The target is an RHS repeat domain-containing protein from Escherichia coli.

Target sequence: DPLQQNTRYQYDRHGQVVQITDARGGNKYLQWNEDGQLTRHTDCSGSQTTWFYDERTRLIRMTDAQSHSTRYGYDDNGHLVEVILADGRTAHYQPDAAG

Starting binder sequence: MELEEALEELEKFMEERIGNVDEIPSSDLAILFEIFFEFYPEYLSQFLSTAYLLTTYKLEELKEKGEKITVEKVADIFEEILDEVVKKFEEEEN

A model of the two together, with the target as the first chain:
Amino acid sequence: DPLQQNTRYQYDRHGQVVQITDARGGNKYLQWNEDGQLTRHTDCSGSQTTWFYDERTRLIRMTDAQSHSTRYGYDDNGHLVEVILADGRTAHYQPDAAG
Amino acid sequence: MELEEALEELEKFMEERIGNVDEIPSSDLAILFEIFFEFYPEYLSQFLSTAYLLTTYKLEELKEKGEKITVEKVADIFEEILDEVVKKFEEEEN
């Protein structure tokens, strides 16, 4: 389906998309926090993915529709250094040269 | 419709709405993310948010270097990063 021909978008007063209606009439919903960051996606079946942020506006956790959480760790400079899957598998990232 | 065609239609939609496709607003990145949700298999869903996060970091790096950011470039970066994320965790699983 061409997105423009059959896909419809609804926006909030800040210009952020809050609803996408596909060609078959299925609705997907998006929620945003006051910092303009995506916090929730709800698909056509009602299944939700949720993103959580800390007070420094960094993503710290995502919880998928199966209630599995991925966690994100950062160094003191705010660079991502760790991603932990729900089953405990962990990826470590080297930050770019210290700034 | 193929992924490439969906990305071209998004770029046209952005150009008609905002008149500039050199930098993608965050709401339009969410639409791009929805396109990736539609076209990538469900088993990759656990990696999509991580790939999206890392893509946003790469885009900020490129913006600081003064590089032009297009929908096609974002899609290429996202696909590369998603592949790297999947490989990193699949190798640990084996």

Every structure and binding outcome here is a computed prediction, with no affinity measurement behind it.

In round 1, what follows from changing the binder's methionine 1 to serine and leucine 53 to proline? Met1 only grazes the target's Pro2 and Leu3, while Leu53, in helix 3, rests against the target's Leu59 and Tyr72.

Prediction: Computed binding goes down sharply, and the binder cannot be placed reliably. Proline lacks a backbone amide hydrogen and may distort the helix. The starting design remains the parent sequence.

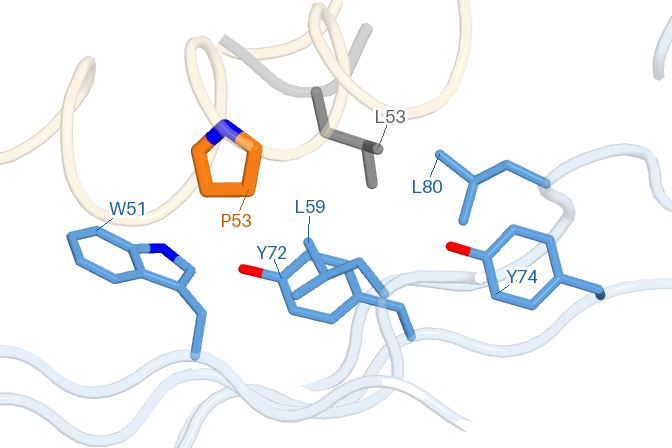
Leucine 53 to proline near the target's Leu59 and Tyr72, with the old side chain gray, the new one orange and target residues blue. Dashes in these pictures mark polar contacts in a single prediction; the text follows the consensus of the predictions, so the two can differ.

Round 2 changes phenylalanine 13 to aspartate, phenylalanine 47 to tyrosine, tyrosine 57 to glutamine and glutamate 72 to lysine. How does the binder fare? Phe13, in helix 1, leans on the target's Tyr9. In helix 3, Phe47 brushes the target's Leu85, and Tyr57 its Tyr74 and Leu80. The binder's Glu72 has no lasting contact.

Prediction: The combination is predicted to boost binding and becomes the parent sequence. Tyr47's added hydroxyl may help, since it hydrogen-bonds to the target's Arg89. Asp13 just reaches the target's Tyr11, and positions 57 and 72 contribute little contact. No single substitution can be credited.

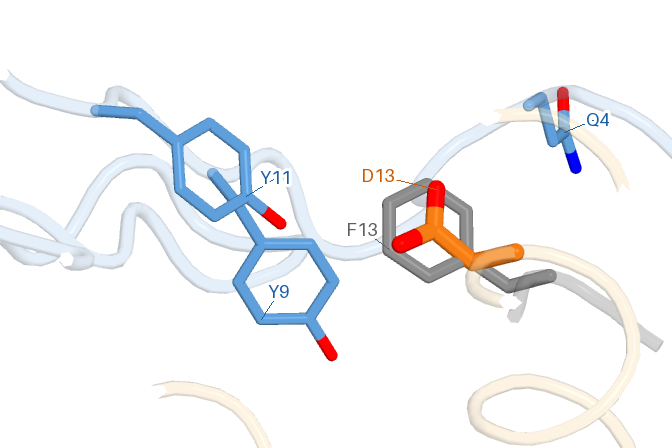
Phenylalanine 13 to aspartate, with the target's Tyr9 and Tyr11.

What happens in round 3, with alanine 30 to proline and leucine 53 to methionine? Ala30, in helix 2, sits against the target's Trp32, and Leu53 against its Leu59, Tyr72 and Leu80.

Prediction: Predicted affinity falls, so neither is kept. Pro30 still meets Trp32, but Met53 retains only Leu59, and the binder's Ser27 loses its hydrogen bond to the target's Val17 backbone. Branched leucine probably fills this patch better, and proline may strain helix 2.

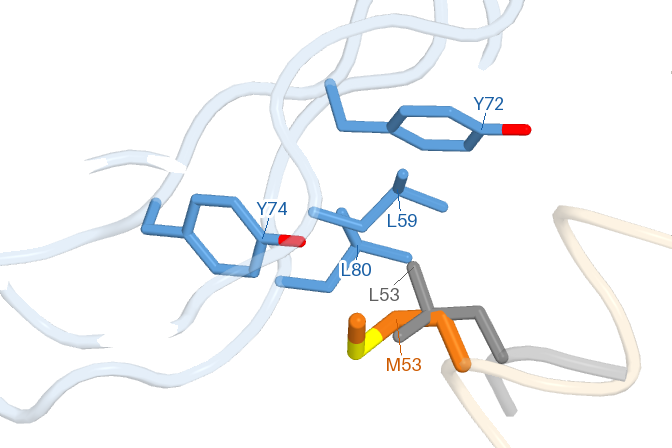
Leucine 53 to methionine, with the target's Leu59, Tyr72 and Leu80.

Round 4 combines serine 27 to threonine, leucine 53 to proline, glutamine 57 to isoleucine and phenylalanine 89 to isoleucine. Where does that lead? Ser27 touches the target's Gln16 and bonds to its Val17 backbone. Leu53 occupies its hydrophobic patch, Gln57 grazes the edge, and Phe89, in helix 4, covers the target's Val83, Leu85 and Arg89 through Ala91.

Prediction: A large predicted loss leaves the parent sequence in place. No dependable binding arrangement emerges, though the helical proline and the removal of a broad aromatic ring are plausible causes.

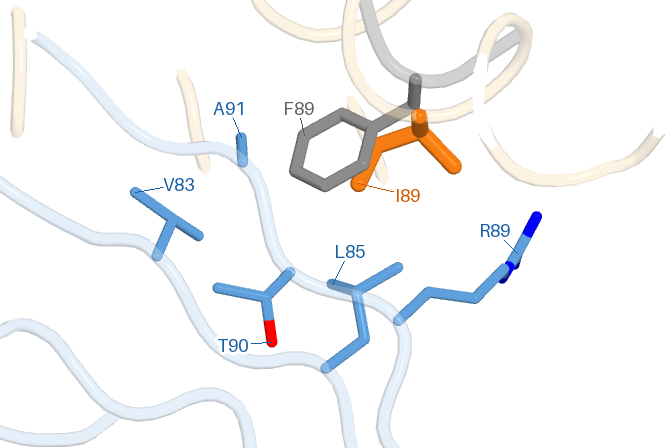
Phenylalanine 89 to isoleucine, with the target's Val83, Leu85 and Ala91.

How does helix 3 respond in round 5 to glutamine 46 to leucine, leucine 54 to methionine and glutamine 57 to phenylalanine? Gln46 hydrogen-bonds to the target's Arg89, Leu54 lies against its Leu80 and Tyr93, and Gln57 skims its Tyr74 and Leu80.

Prediction: This is expected to be a much weaker binder and is dropped. Its position on the target is uncertain, so contacts offer no explanation, although a leucine side chain cannot supply Gln46's hydrogen bond.

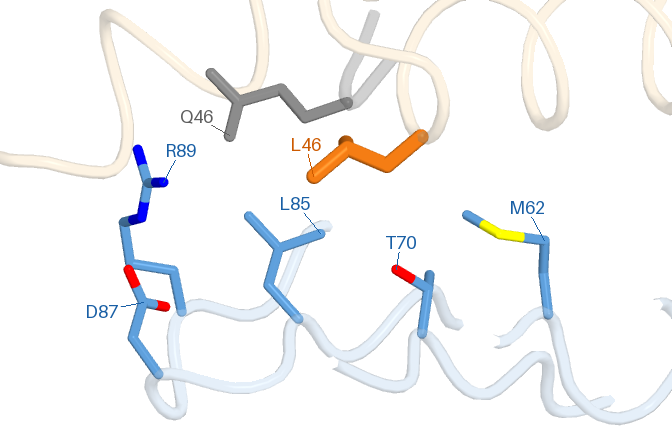
Glutamine 46 to leucine, with the target's Thr70, Leu85 and Arg89.

Round 6 tries phenylalanine 33 to tyrosine and glutamine 46 to glutamate. What is the effect? Phe33, in helix 2, contacts the target's Trp51, while Gln46 bonds to its Arg89.

Prediction: Computed binding is essentially unchanged, and the parent sequence stays. Glu46 hydrogen-bonds to the target's Thr70 and Ala86 backbone and touches its Met62 and Leu85, while the binder's Ser45 bonds to the target's Asp64. Tyr33 holds no steady contact here, so gains and losses may cancel.

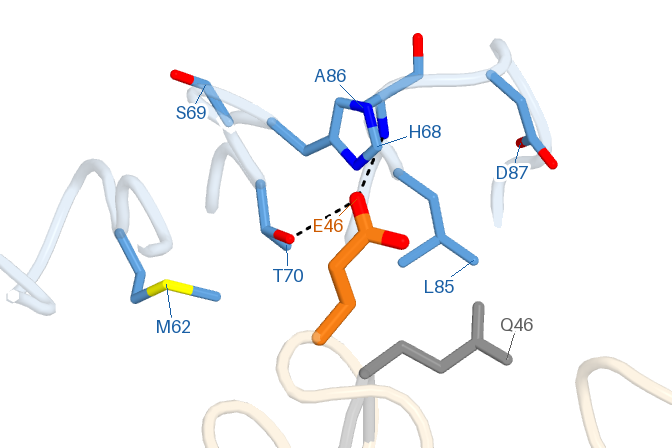
Glutamine 46 to glutamate, with the target's Met62, Thr70, Leu85 and Ala86.

What comes of round 7's aspartate 13 to glutamate, arginine 17 to histidine, serine 27 to asparagine and threonine 50 to isoleucine? Asp13 brushes the target's Tyr11, and Arg17 lies against it. Ser27 meets the target's Gln16 and Val17. Thr50, in helix 3, hydrogen-bonds to the target's Tyr72 and touches its Val83.

Prediction: Predicted affinity falls steeply, and all are discarded. Glu13 meets Tyr9, His17 hardly reaches Tyr11, and Asn27 bonds to the target's Gly15 backbone. Ile50 touches the target's Val83 and Tyr93 but gives up Tyr72, and the binder's Ser49 loses the target's Trp51 and Met62. Removing threonine's hydroxyl may unsettle helix 3.

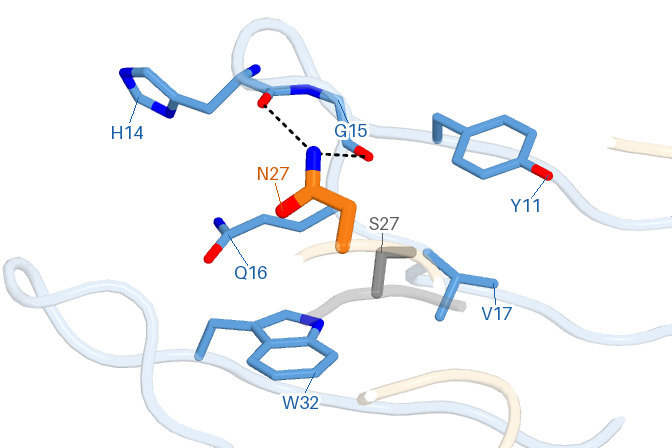
Serine 27 to asparagine, with the target's Gly15, Gln16 and Val17.

Round 8 alters helix 2 with isoleucine 31 to phenylalanine and glutamate 38 to lysine. Which way does binding move? Ile31 nestles against the target's Tyr9 and Val17, and Glu38 lightly touches its Lys28.

Prediction: The pair is predicted to diminish binding and is not kept. Phe31 adds the target's Tyr11 and Lys38 bonds to its Thr7, yet Ser27's bond to Val17 disappears. The larger ring may shift the helix, or the new positive charge may be unwelcome near Lys28.

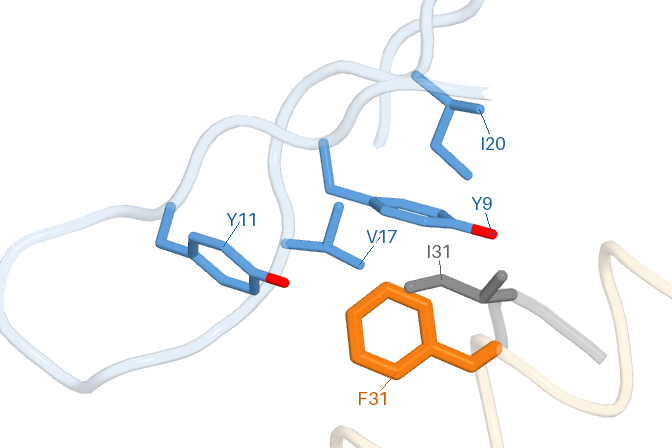
Isoleucine 31 to phenylalanine, with the target's Tyr9, Tyr11 and Val17.

In round 9, what do arginine 17 to glutamate, glutamine 46 to methionine and phenylalanine 89 to tyrosine do? Arg17 rests on the target's Tyr11, Gln46 bonds to its Arg89, and Phe89 spans the surface from its Val83 to Ala91.

Prediction: Computed binding goes down a long way, so the parent sequence stands. Glu17 loses contact, and Met46 touches the target's Thr70 and Leu85 without hydrogen bonding. Tyr89 keeps Leu85 and bonds to Arg89 but leaves Val83, Thr90 and Ala91. Its hydroxyl may draw the ring off a largely nonpolar surface.

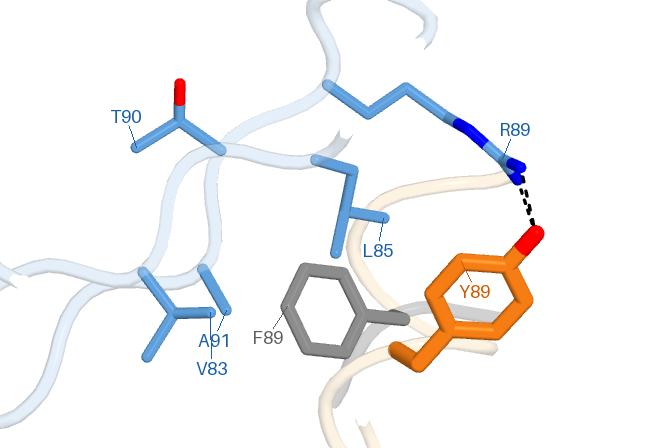
Phenylalanine 89 to tyrosine, with the target's Val83, Leu85, Arg89 and Ala91.

Round 10 brings leucine 44 to serine, glutamine 46 to glutamate and glutamate 92 to leucine. What results? Leu44, in a loop, has no regular target contact. Gln46 bonds to the target's Arg89, and Glu92, in helix 4, grazes its Thr90 and Ala91.

Prediction: A predicted gain makes this the parent sequence. Ser44 stays clear of the target, Glu46 bonds to Thr70 and the Ala86 backbone, and Leu92 settles against the target's Arg89, Thr90 and Ala91, although Tyr47's bond to Arg89 goes. Since Glu46 brought no net gain alongside Tyr33 in round 6, leucine's added nonpolar contact may matter.

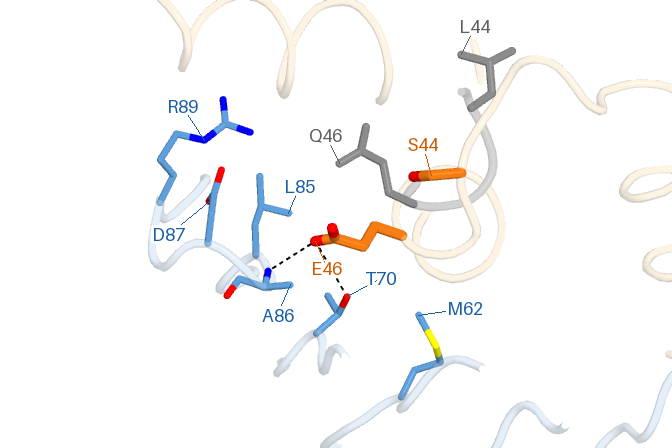
Glutamine 46 to glutamate and leucine 44 to serine, with the target's Thr70, Leu85 and Ala86.

How does round 11 turn out, with glutamate 46 to asparagine, glutamine 57 to valine, leucine 92 to methionine and glutamate 93 to glycine? Glu46 bonds to the target's Thr70 and Ala86, and Gln57 skims its Tyr74, Gly78 and Leu80. Leu92 covers the target's Arg89 through Ala91, while Glu93 forms a salt bridge with that arginine.

Prediction: A far weaker binder is expected, and it is set aside. Met92 adds the target's Leu85, but Val57 loses contact and Gly93 offers Arg89 only a backbone hydrogen bond. Asn46 merely touches Thr70, probably being too short for glutamate's bonds.

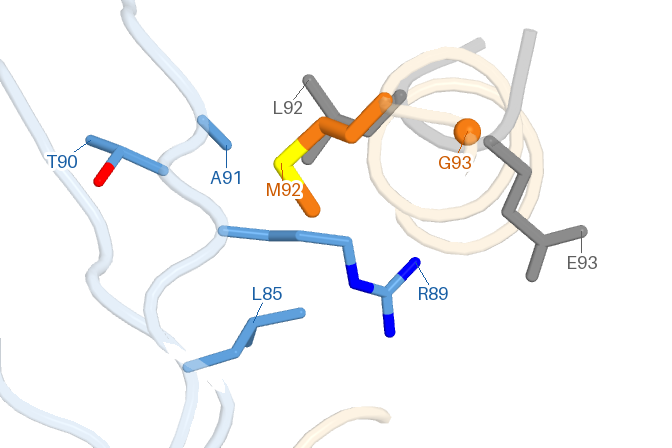
Leucine 92 to methionine and glutamate 93 to glycine, with the target's Leu85 and Arg89 through Ala91.

Round 12 restores two starting residues through aspartate 13 to phenylalanine and glutamate 46 to glutamine. What changes? Asp13 now touches the target's Tyr9 and hydrogen-bonds to its Tyr11, while Glu46 engages its Thr70, Leu85 and Ala86.

Prediction: Predicted affinity falls markedly, and the parent sequence is retained. Gln46 preserves glutamate's contacts, whereas Phe13 keeps only Tyr9. This suggests that the bond to Tyr11 matters, though the lost charge at 46 could also contribute.

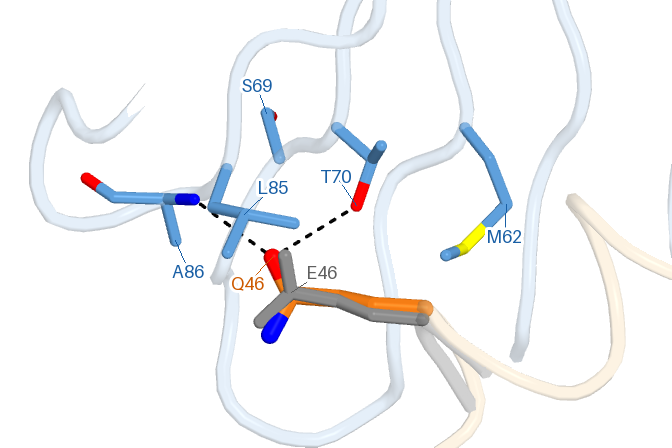
Glutamate 46 to glutamine, with the target's Thr70, Leu85 and Ala86.

What about leucine 7 to isoleucine and phenylalanine 37 to lysine in round 13? Neither Leu7, in helix 1, nor Phe37, in helix 2, touches the target consistently.

Prediction: Computed binding goes up, and both are carried forward. Ile7 remains off the interface, while Lys37 hydrogen-bonds to the target's His41. A long, flexible polar side chain may suit this spot better than an idle ring.

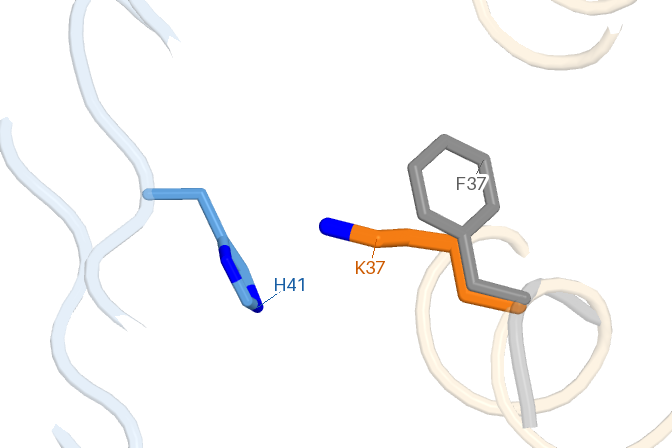
Phenylalanine 37 to lysine, with the target's His41.

Round 14 pairs serine 26 to isoleucine with phenylalanine 33 to tyrosine. How does helix 2 take them? Ser26 brushes the target's Trp32 and Gly36, and Phe33 lies against its Trp51.

Prediction: This is expected to be a stronger binder and becomes the parent sequence. Ile26 has no steady contact, while Tyr33 reaches both Trp51 and the target's His41. The binder's Glu9 bonds to the target's Thr7, and its Asp13 and Ile31 close in on the target's Tyr11, though Ser27 and Lys37 lose their hydrogen bonds. Tyr33 made no lasting contact in round 6, so its value probably depends on its neighbors.

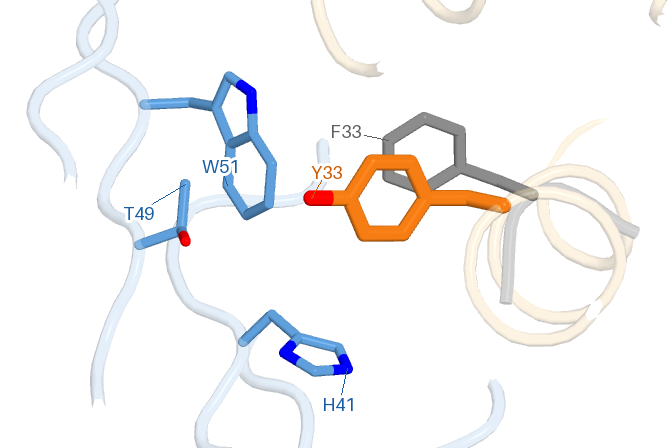
Phenylalanine 33 to tyrosine, with the target's His41 and Trp51.

Where do serine 27 to alanine, alanine 30 to valine, tyrosine 33 to tryptophan and tyrosine 52 to tryptophan lead in round 15? Ser27 touches the target's Gln16 and Trp32, and Ala30 also meets Trp32. Tyr33 spans the target's His41 and Trp51, and Tyr52 rests on its Leu38.

Prediction: The set is predicted to diminish binding greatly and is dropped. Val30 keeps Trp32, but Ala27 only grazes the target's Val17, Trp33 loses His41, and Trp52 loses contact. The recent gains at Thr7 and Tyr11 vanish too, perhaps because added bulk displaces the binder.

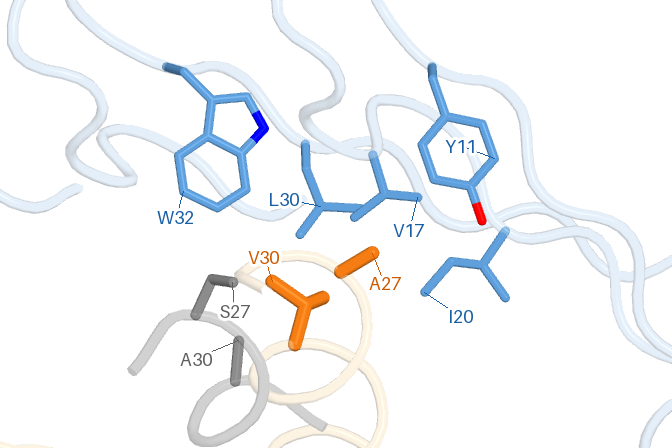
Serine 27 to alanine and alanine 30 to valine near the target's Val17 and Trp32, with the old binder overlaid on the new pose.

Round 16 makes the substitutions glutamate 38 to leucine and leucine 53 to proline. What follows? Glu38 forms a salt bridge with the target's Lys28 but lies near its similarly charged Asp22. Leu53 contacts the target's Leu59, Tyr72 and Leu80.

Prediction: The predicted loss is large, and neither is kept. Leu38 loses contact, Pro53 holds only Leu59, and the gains at Thr7 and Tyr11 again disappear. Any relief from charge repulsion seems outweighed by the missing salt bridge and a proline in helix 3.

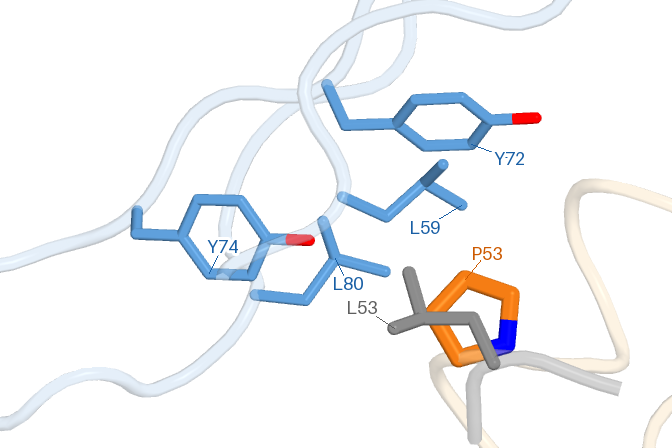
Leucine 53 to proline, with the target's Leu59, Tyr72 and Leu80.

In round 17, what is the effect of leucine 10 to isoleucine, aspartate 13 to methionine, aspartate 28 to serine and isoleucine 31 to leucine? Leu10 grazes the target's Tyr9, and Asp28 its Tyr11 and Gly15. Asp13 and Ile31 both touch Tyr9 and Tyr11, with Asp13 bonding to Tyr11 and Ile31 also meeting the target's Val17.

Prediction: Computed binding goes down heavily, leaving the parent sequence unchanged. Ile10 loses contact, Ser28 skims the target's Trp32, and Leu31 gains its Ile20. Met13 and Leu31 both let go of Tyr11, and the binder's Arg17 loses its bond there too, which likely contributes to the drop.

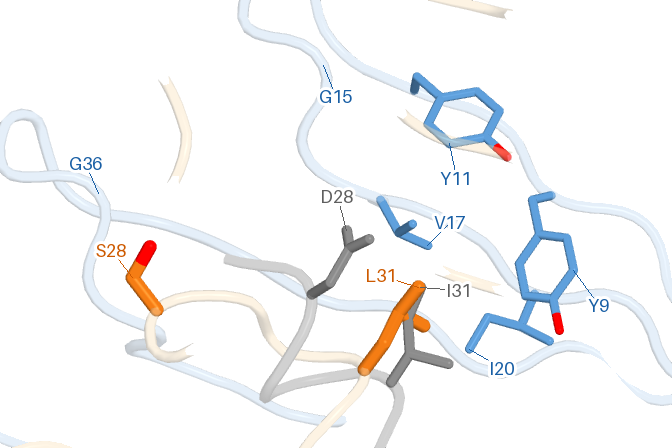
Isoleucine 31 to leucine and aspartate 28 to serine, with the target's Tyr9, Tyr11, Val17 and Ile20.

The best design overall comes from round 14 and carries the substitutions of rounds 2, 10, 13 and 14. Its predicted affinity is far above that of the start, and its interface is modelled with confidence.

Final binder sequence: MELEEAIEELEKDMEERIGNVDEIPISDLAILYEIFKEFYPEYSSEYLSTAYLLTTQKLEELKEKGEKITVKKVADIFEEILDEVVKKFEELEN

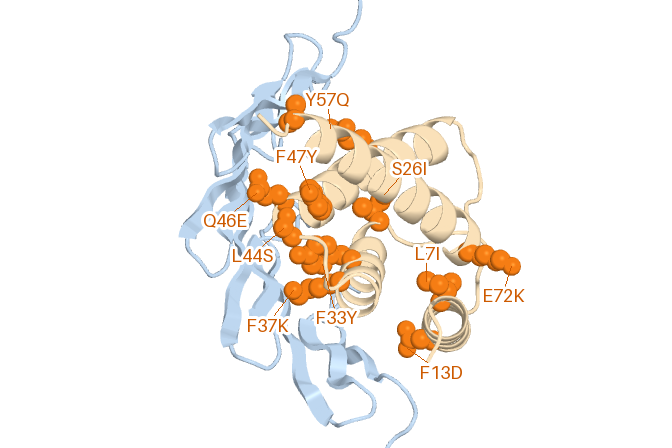
The final complex, with the target pale blue, the binder pale orange and side chains that differ from the start as orange spheres.

The predictions favor a binder that covers the hydrophobic patches on this target's strands and hydrogen-bonds around them. In helix 3, that means leucines at 53 and 54 against the target's Leu59, Tyr72, Leu80 and Tyr93. Beside them, small hydroxyl side chains at 49 and 50 bond to the target's Trp51 and Tyr72, and glutamate at 46 reaches its Thr70 and Ala86. In helix 4, phenylalanine at 89 and leucine at 92 cover the surface from the target's Val83 to Ala91, with lysine at 88 against its Tyr93.

At the other end, the predictions favor aspartate at 13, arginine at 17 and isoleucine at 31 around the target's Tyr9 and Tyr11. Small residues at 27 and 30 suit the target's Trp32, tyrosine at 33 and lysine at 37 its His41, and glutamates at 34 and 38 its Lys28. The predictions disfavor proline in the contacting helices, nonpolar side chains at 13, 46 or 50, and extra bulk at 30, 31 or 52, although each of these was tried only alongside other substitutions.